Target, flagellar FliJ protein from a Betaproteobacteria bacterium: MEGPRSCWAALEDKAQRRINELQAEIAQAGQLLQTLYASRTRLLTLYQEYRDQLQSRTEQLGMQEAMNQRQFMSQLQTLHHRVEADIERTMAHQTALQDALRDADTERLKMKTLRENAQTAHNKEMARLEQRAMDVLGVQQYNRKAA

Starting minibinder: MINKEIIERVARQFEQAIEIAEKMFKNMRERAGEGGDDDEEIFFEKFFEEFMEEVEEILEAIKELLEEAE

Here is the predicted structure of the unmutated complex.
Amino acid sequence: MEGPRSCWAALEDKAQRRINELQAEIAQAGQLLQTLYASRTRLLTLYQEYRDQLQSRTEQLGMQEAMNQRQFMSQLQTLHHRVEADIERTMAHQTALQDALRDADTERLKMKTLRENAQTAHNKEMARLEQRAMDVLGVQQYNRKAA
Amino acid sequence: MINKEIIERVARQFEQAIEIAEKMFKNMRERAGEGGDDDEEIFFEKFFEEFMEEVEEILEAIKELLEEAE
């Protein structure tokens, strides 16, 4: 006798695969964040080093050379700002993935409960049918002895 | 999938920064002349080399993440 267990088990398995995918994506977003944090620090350090060297040289530089150097500093600042924006986007994305993971885990637990309820009902019916068969066998054996 | 798109976007931003820096350095060297012997050209070259080294290392790390996402 087959209950509706295959439906709930399949849905539970689908939710588990979704959980596994989300966990991998969350971990990858975390790796990107660590790279971006390190990048932010390295770019800031390079900017500060260059700014300090330029300040010590200001009296020695011509106007065009000073403008060229400041143009490079501006590019460092632009890249640093882009890294900050990327950090913010990646953090927002990771938060969305964590929310999706919570929802997927809720779905998995719901399907697990439905599967367990169906299994319990199935096991109860099988025990009832087995007891009925044993009762019939006992009656048959008794009747044969009378015979 | 969305992680791959985000990583690709970040990689392109660093690639663009490299292209811009190379163009800026080429323009600065042309203004300083072909000989390039004064202290100003040495200072630009040092800064450019440091910038390129840092940004290329960052880009390499991001590309490794992209390969893992694929």

All structures and effects on binding described here were computed, not measured.

## Variant 1

The starting binder received Ile2Phe, Met28Phe and Glu50Lys. Ile2, in the N-terminal loop, had touched target His93, and Met28, in helix 1, target Asn68 and Phe72. Glu50, in helix 2, lay near target Glu49.

In this model, the substitutions appeared to improve binding, and this became the best design so far. Phe2 kept the His93 contact, Phe28 only grazed Asn68, and Lys50 rested against target Leu46. Removing the repulsion between two glutamates was a plausible reason, though that substitution was not isolated.

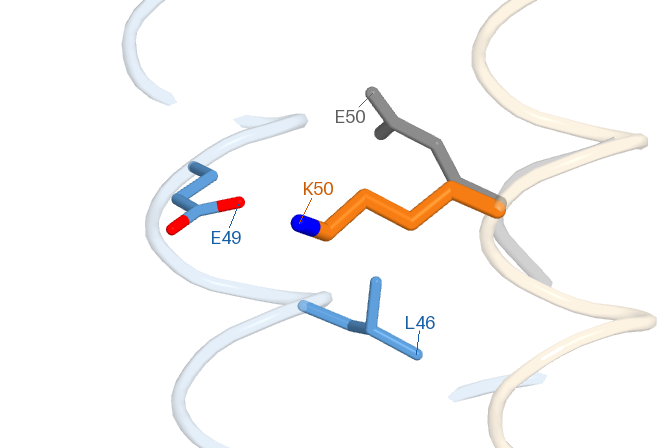
Glu50Lys near target Leu46 and Glu49, with the old side chain gray, the new one orange and target residues blue. Only one of the repeated predictions is pictured each time, with dashes for its possible hydrogen bonds; a bond that most other predictions lack is treated as absent in the text.

## Variant 2

Ala17Val, Phe43Ala and Leu65Val came next. Ala17 had touched target Leu79, while Phe43 covered target Tyr50, Gln53, Leu54, Arg57 and Gln69. Leu65 lay against target Gln31 and Leu32, with a backbone hydrogen bond to Gln28.

Predicted binding was greatly diminished, and the variant was dropped. No reliable pose emerged. Stripping away the broadly engaged Phe43 ring may have been costly, as may crowding at position 17.

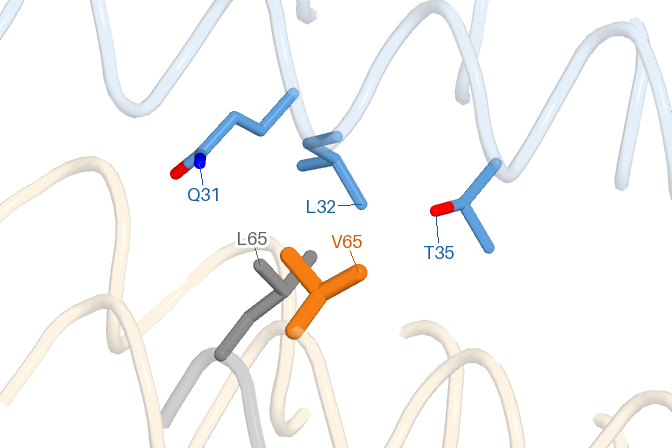
Leu65Val with target Gln31, Leu32 and Thr35.

## Variant 3

This variant combined Ile7Leu, Gln13Asn and Phe47Tyr. Ile7 had contacted target Gln28, Gln13 had skimmed target Arg82, Asp86 and Arg89, and Phe47 had leaned on target Tyr50.

The modeled substitutions appeared to impair binding and were not kept. Leu7 shifted to target Leu32, Asn13 met Arg82 and hydrogen-bonded to Asp86, and Tyr47 reached target Leu46, Glu49 and Gln53 as well as Tyr50. These richer contacts did not explain the decline.

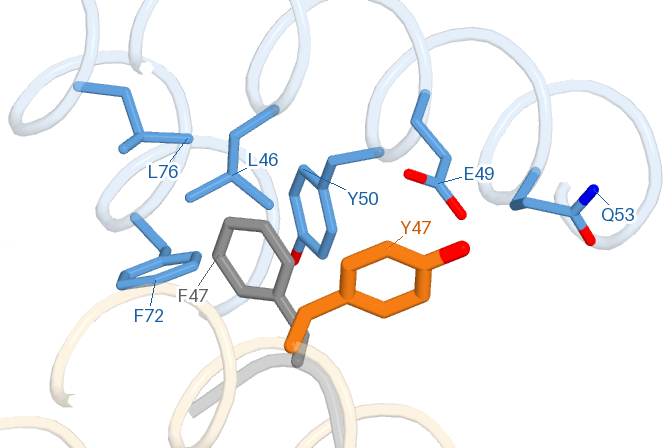
Phe47Tyr among target Leu46, Glu49, Tyr50, Gln53, Phe72 and Leu76.

## Variant 4

Asp39Glu, Glu40Thr and Ile62Leu all lay in helix 2. Asp39 had made a backbone hydrogen bond with target Arg57, Glu40 had touched target Leu61 and Glu65, and Ile62 had brushed target Thr35.

Built from the best design so far, this variant was the weaker predicted binder and was set aside. Glu39 hardly reached Arg57, Thr40 retained only Leu61, and Leu62 settled against Thr35. Binder Ile6 and Ile7 gained target Leu32, and binder Phe14 gained target Leu43. However, binder Phe44 and Phe51 lost target Phe72 and Leu79, respectively, perhaps outweighing those gains.

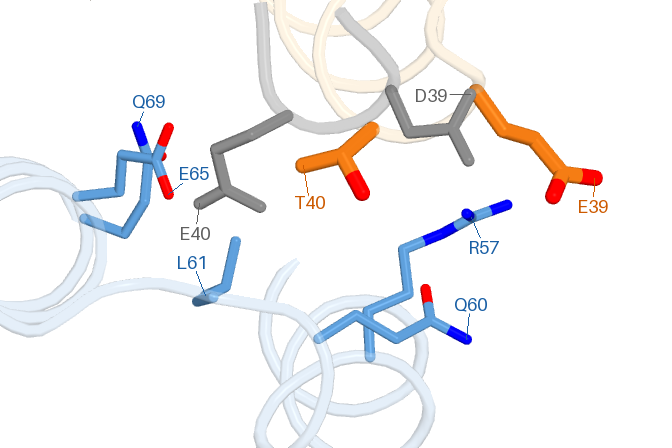
Glu40Thr and Asp39Glu near target Arg57, Leu61 and Glu65.

## Variant 5

Phe43Leu, Phe47Gly and Lys50Ile altered successive turns of helix 2. The phenylalanines had shared target Tyr50, with Phe43 extending to Arg57 and its neighbors, and Lys50 had touched target Leu46.

Computed affinity fell sharply relative to the best design so far, which was retained. The model could not place the binder with confidence. Glycine removes a side chain and tends to destabilize helices, making Phe47Gly a reasonable suspect.

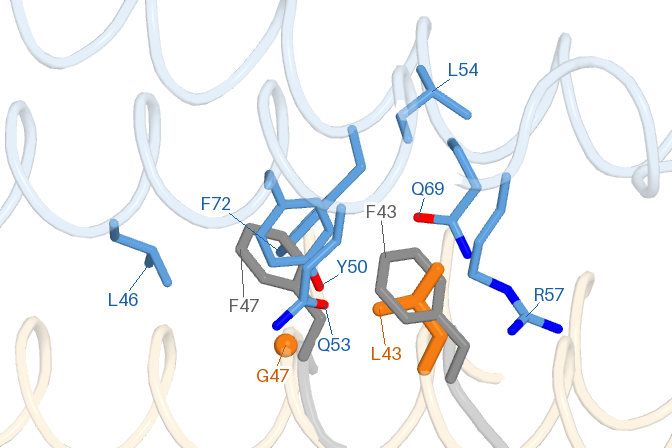
Phe43Leu and Phe47Gly with target Leu46, Tyr50, Gln53, Leu54 and Arg57.

## Variant 6

The substitutions were Ala21Gly, Ile58Leu and Ile62Lys. Ala21 and Ile62 had made slight contact with target Phe72 and Thr35, respectively, and Ile58 had lain against target Ser39 and Arg42.

In the model, these left the binder far worse at binding, and they were discarded. With no dependable pose, the cause was uncertain. Glycine might have loosened helix 1, or lysine might have put charge in a hydrophobic position.

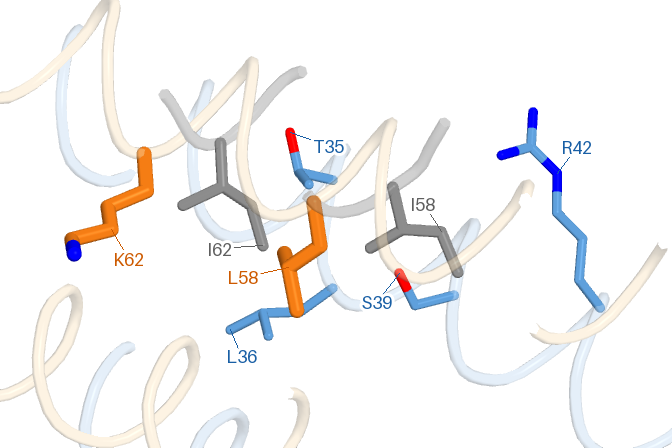
Ile58Leu and Ile62Lys near target Thr35, Leu36, Ser39 and Arg42.

## Variant 7

Ala17Val was paired with Phe44Leu and Glu68Ile. Ala17 had faced target Leu79, Phe44 had contacted target Gln69 and Phe72, and Glu68 had grazed target Gln28 and Gln31.

Predicted binding dropped steeply, no trustworthy pose was found, and nothing was carried forward. Ala17Val had now appeared in two such variants, suggesting little room for a branched side chain there. Losing the Phe44 ring was another possible cause.

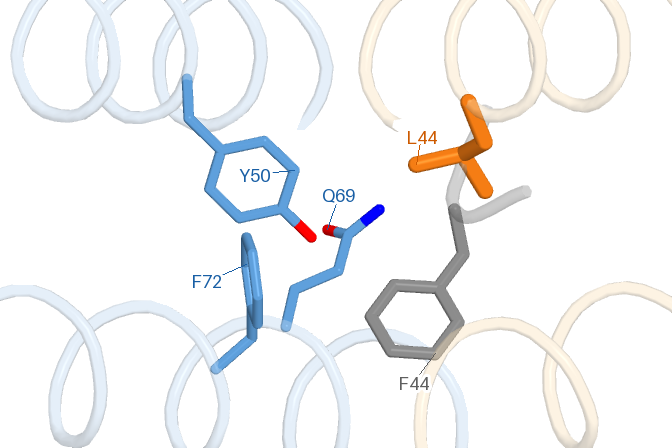
Phe44Leu with target Tyr50, Gln69 and Phe72.

## Variant 8

Asn3His, Gln16Lys and Ala21Val all fell in helix 1. Asn3 had hydrogen-bonded to target Gln28, His93 and the Glu25 backbone. Gln16 and Ala21 had lightly touched target Arg82 and Phe72, respectively.

As modeled, the combination severely impaired binding and was dropped. His3 touched Glu25 and Gln28 but hydrogen-bonded only to Gln28. Lys16 had no stable partner, Val21 pressed against Phe72, and binder Asp39 lost its backbone bond to target Arg57. Repulsion between Lys16 and Arg82, or extra bulk at position 21, may have contributed.

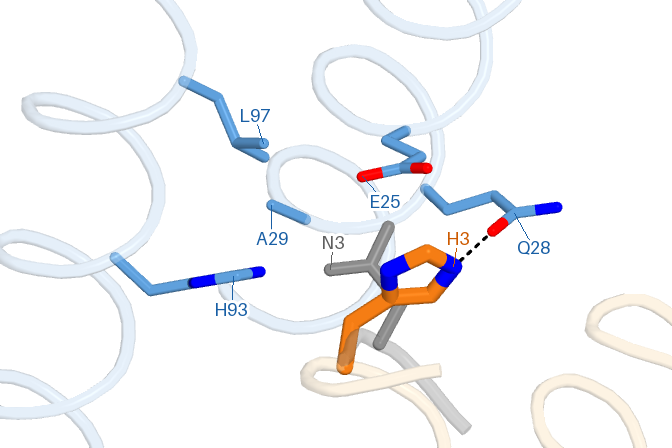
Asn3His near target Glu25, Gln28, Ala29 and His93.

## Variant 9

This variant carried Phe43Trp, Lys50Ile and Phe51Leu. Phe43 had occupied the target patch around Tyr50 and Arg57, and Lys50 had touched target Leu46. Phe51 had nestled among target Leu46, Phe72, Leu76 and Leu79.

It was predicted to bind far more weakly than the best design so far and was not adopted. Its pose was unresolved. Leucine may have underfilled the hydrophobic site of Phe51, but the bulky tryptophan and the recurring Lys50Ile were also candidates.

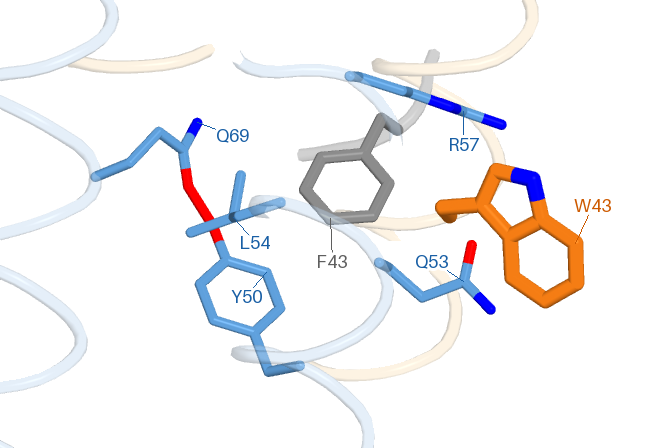
Phe43Trp with target Tyr50, Gln53, Leu54, Arg57 and Gln69.

## Variant 10

Asp39Tyr, Phe43Tyr and Glu54Gln were introduced together. Asp39 and Phe43 had both engaged target Arg57, and Glu54 had formed a salt bridge with target Arg42.

Computed affinity decreased, so the best design so far stood. Tyr39 only skimmed target Arg57 and Gln60. Tyr43 hydrogen-bonded to target Gln53 and kept Arg57, but left Tyr50, Leu54 and Gln69. Neutral Gln54 touched target Arg42 and Leu46 without a salt bridge. The lost charge pairing and narrower packing probably mattered.

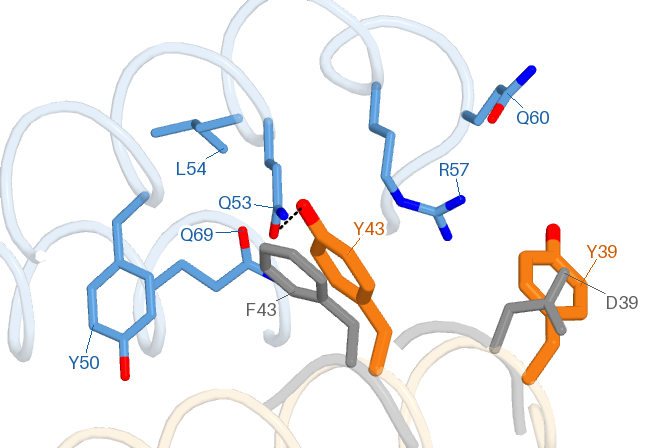
Phe43Tyr and Asp39Tyr near target Tyr50, Gln53, Arg57 and Gln60.

## Variant 11

Ile6Val, Met24Gln and Glu40Asp followed. Ile6 had touched target His93, Met24 had lain across target Gln71, Phe72 and Gln75, and Glu40 had contacted target Leu61 and Glu65.

The substitutions appeared to worsen binding in the model and were not retained. Val6 only brushed target Leu32 and Thr90, and Gln24 barely reached the methionine's partners. Asp40 kept its predecessor's contacts and gained a salt bridge to target Arg57, but sat near the like-charged Glu65. Binder Ala17 added a backbone hydrogen bond to Gln75. The polar gains apparently did not offset the weaker nonpolar packing.

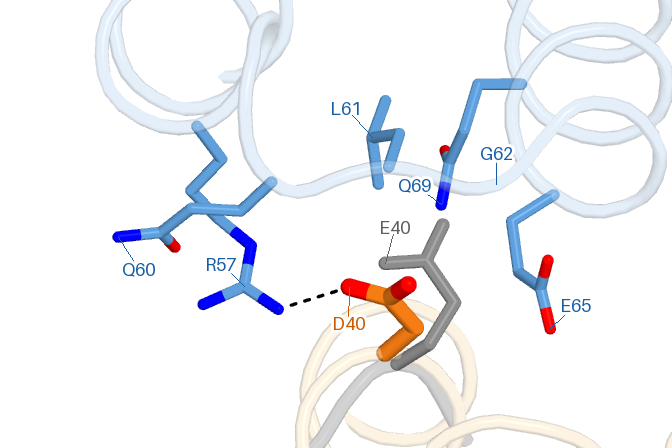
Glu40Asp with target Arg57, Leu61 and Glu65.

## Variant 12

Ile7Val, Met24Gly and Leu65Met were combined. Ile7 had met target Gln28, Met24 the target patch around Phe72, and Leu65 target Gln28, Gln31 and Leu32.

Predicted binding was much diminished, and the variant was dropped. Val7 just grazed Leu32, and Gly24 retained only faint contact with target Gln75. Met65 touched target Gln31, Leu32 and Thr35 without the backbone bond to Gln28. As in variant 11, lost packing at position 24 was a likely contributor.

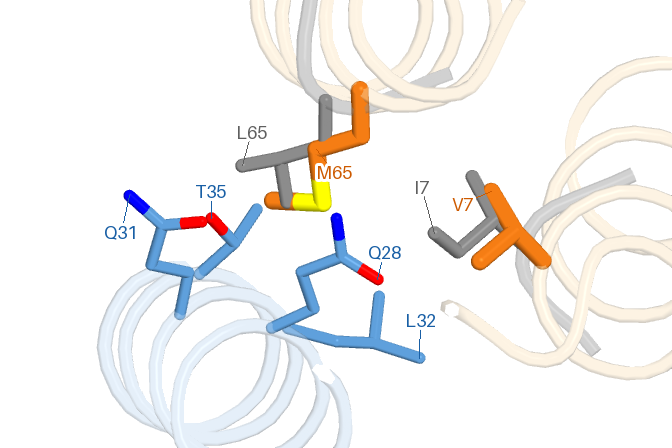
Leu65Met and Ile7Val near target Gln28, Gln31, Leu32 and Thr35.

## Variant 13

The substitutions were Asn3Gln, Arg31Tyr and Phe44Met. Asn3 had hydrogen-bonded to target Glu25, Gln28 and His93, and Arg31 to target Asn68. Phe44 had contacted target Gln69 and Phe72.

The modeled changes appeared to impair binding and were set aside. Gln3 touched target Glu25, Gln28, Ala29 and His93, keeping only the Glu25 backbone bond. Tyr31 moved to target Gln64 and Glu65, and Met44 lay against target Tyr50 and Phe72. Losing the Asn68 bond, along with the bond from binder Asp39 to target Arg57, may have hurt.

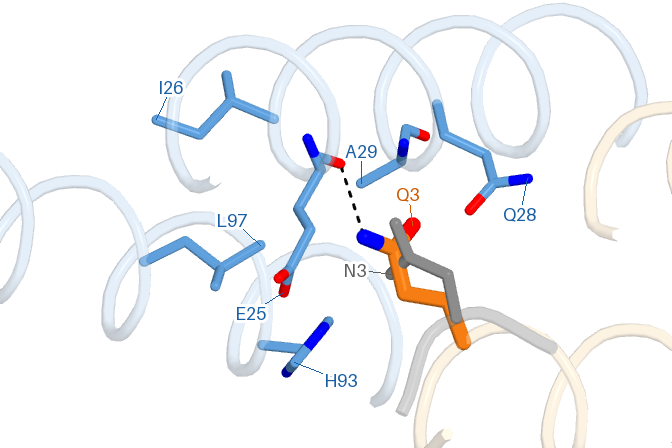
Asn3Gln with target Glu25, Gln28, Ala29 and His93.

## Variant 14

Asn3Gly, Ile20Ala and Leu65Ile came next. Asn3 had held its hydrogen bonds around target Gln28, Ile20 had touched target Gln75, and Leu65 had engaged target Gln28, Gln31 and Leu32.

The variant was predicted to be about as strong as the best design so far, which stayed in place. Gly3 and Ala20 scarcely touched target His93 and Gln75, respectively, while Ile65 kept Gln31 and Leu32. Binder Ile7 lost Gln28, but binder Val10 gained Leu32 and binder Glu68 hydrogen-bonded to Gln31. The Asn3 bonds thus seemed dispensable, or at least replaceable.

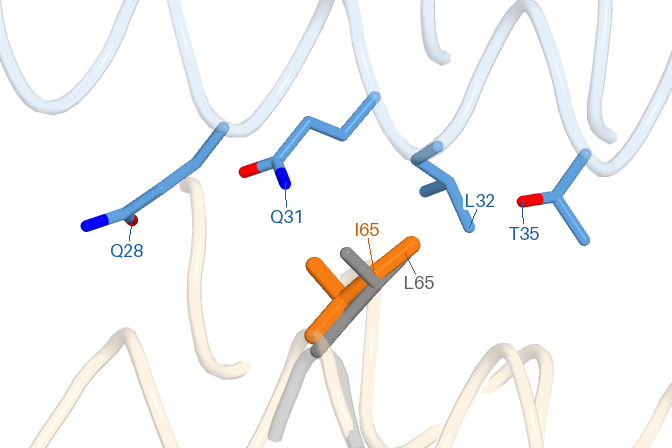
Leu65Ile near target Gln28, Gln31, Leu32 and Thr35.

## Variant 15

This variant introduced Phe2Tyr, Ala21Lys and Phe51Lys. Phe2 had touched target His93, Ala21 had grazed target Phe72, and Phe51 had sat among target Leu46, Phe72, Leu76 and Leu79.

Computed affinity fell greatly, no credible pose emerged, and the variant was discarded. Burying a charge at position 51 was probably costly, although lysine might also have crowded position 21.

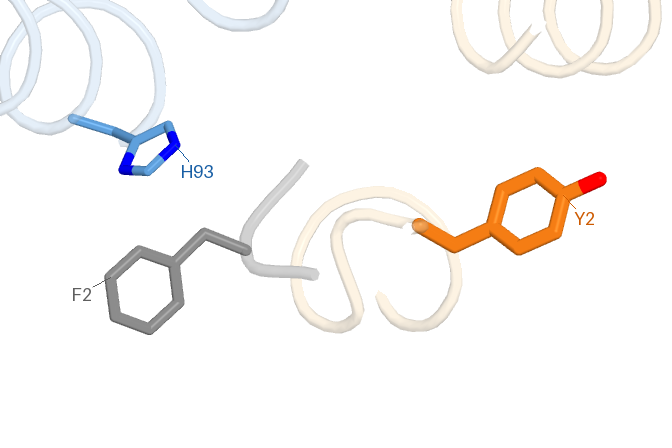
Phe2Tyr near target His93, with the variant overlaid on the earlier design's pose.

## Variant 16

Asn3Leu, Glu40Met and Phe43Leu were made together. Asn3 had bonded to target Glu25, Gln28 and His93, Glu40 had touched target Leu61 and Glu65, and Phe43 had covered target Tyr50, Gln53, Leu54, Arg57 and Gln69.

In this model, they appeared to improve binding and were kept. Leu3 lay against target Gln28, Ala29 and His93, Met40 against Arg57 and Leu61, and Leu43 against Tyr50, Gln53 and Arg57. Binder Ile6 and Arg9 gained target Arg89, although binder Asp39 lost its backbone bond to Arg57 and binder Asp38 neared the like-charged Glu65. Nonpolar packing at positions 3 and 40 may have helped. Phe43Leu was evidently tolerable here, pointing to the other substitutions in variant 5.

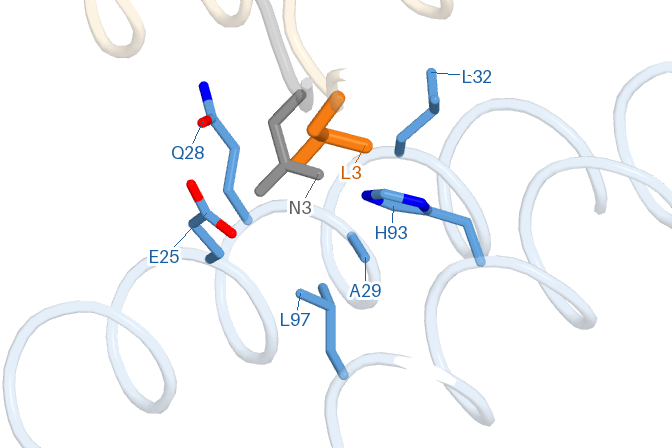
Asn3Leu with target Glu25, Gln28, Ala29 and His93.

## The design and its interface

Variant 16 was the best overall, with a confidently modeled interface and far better predicted binding than the start. It carried Ile2Phe, Asn3Leu, Met28Phe, Glu40Met, Phe43Leu and Glu50Lys.

Final sequence: MFLKEIIERVARQFEQAIEIAEKMFKNFRERAGEGGDDDMEILFEKFFEKFMEEVEEILEAIKELLEEAE

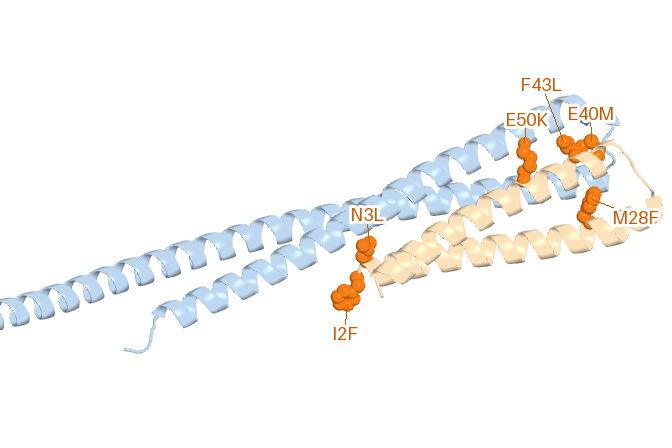
The whole final complex, with the target pale blue, the binder pale orange and side chains that differ from the start as orange spheres.

Although no substitution was tested alone, the predictions favored a hydrophobic center: binder Phe14, Met24, Phe44, Phe47 and Phe51 against target Leu46, Tyr50, Phe72, Leu76, Leu79 and Val83. Toward the ends, they favored nonpolar binder side chains, with Leu3 near target His93, Met40 and Leu43 near target Arg57, and leucine or isoleucine at position 65 against target Leu32.

The favored polar contacts paired binder Glu54 and Glu57 with target Arg42, binder Asp39 with target Arg57, and binder Lys50 with target Glu49. Binder Arg31 and Gln16 hydrogen-bonded to target Asn68 and Arg82, respectively.

The predictions favored keeping alanine at binder positions 17 and 21, and avoiding mid-helix glycine, smaller or charged replacements for the central phenylalanines, and hydrogen bonds gained at the expense of packing.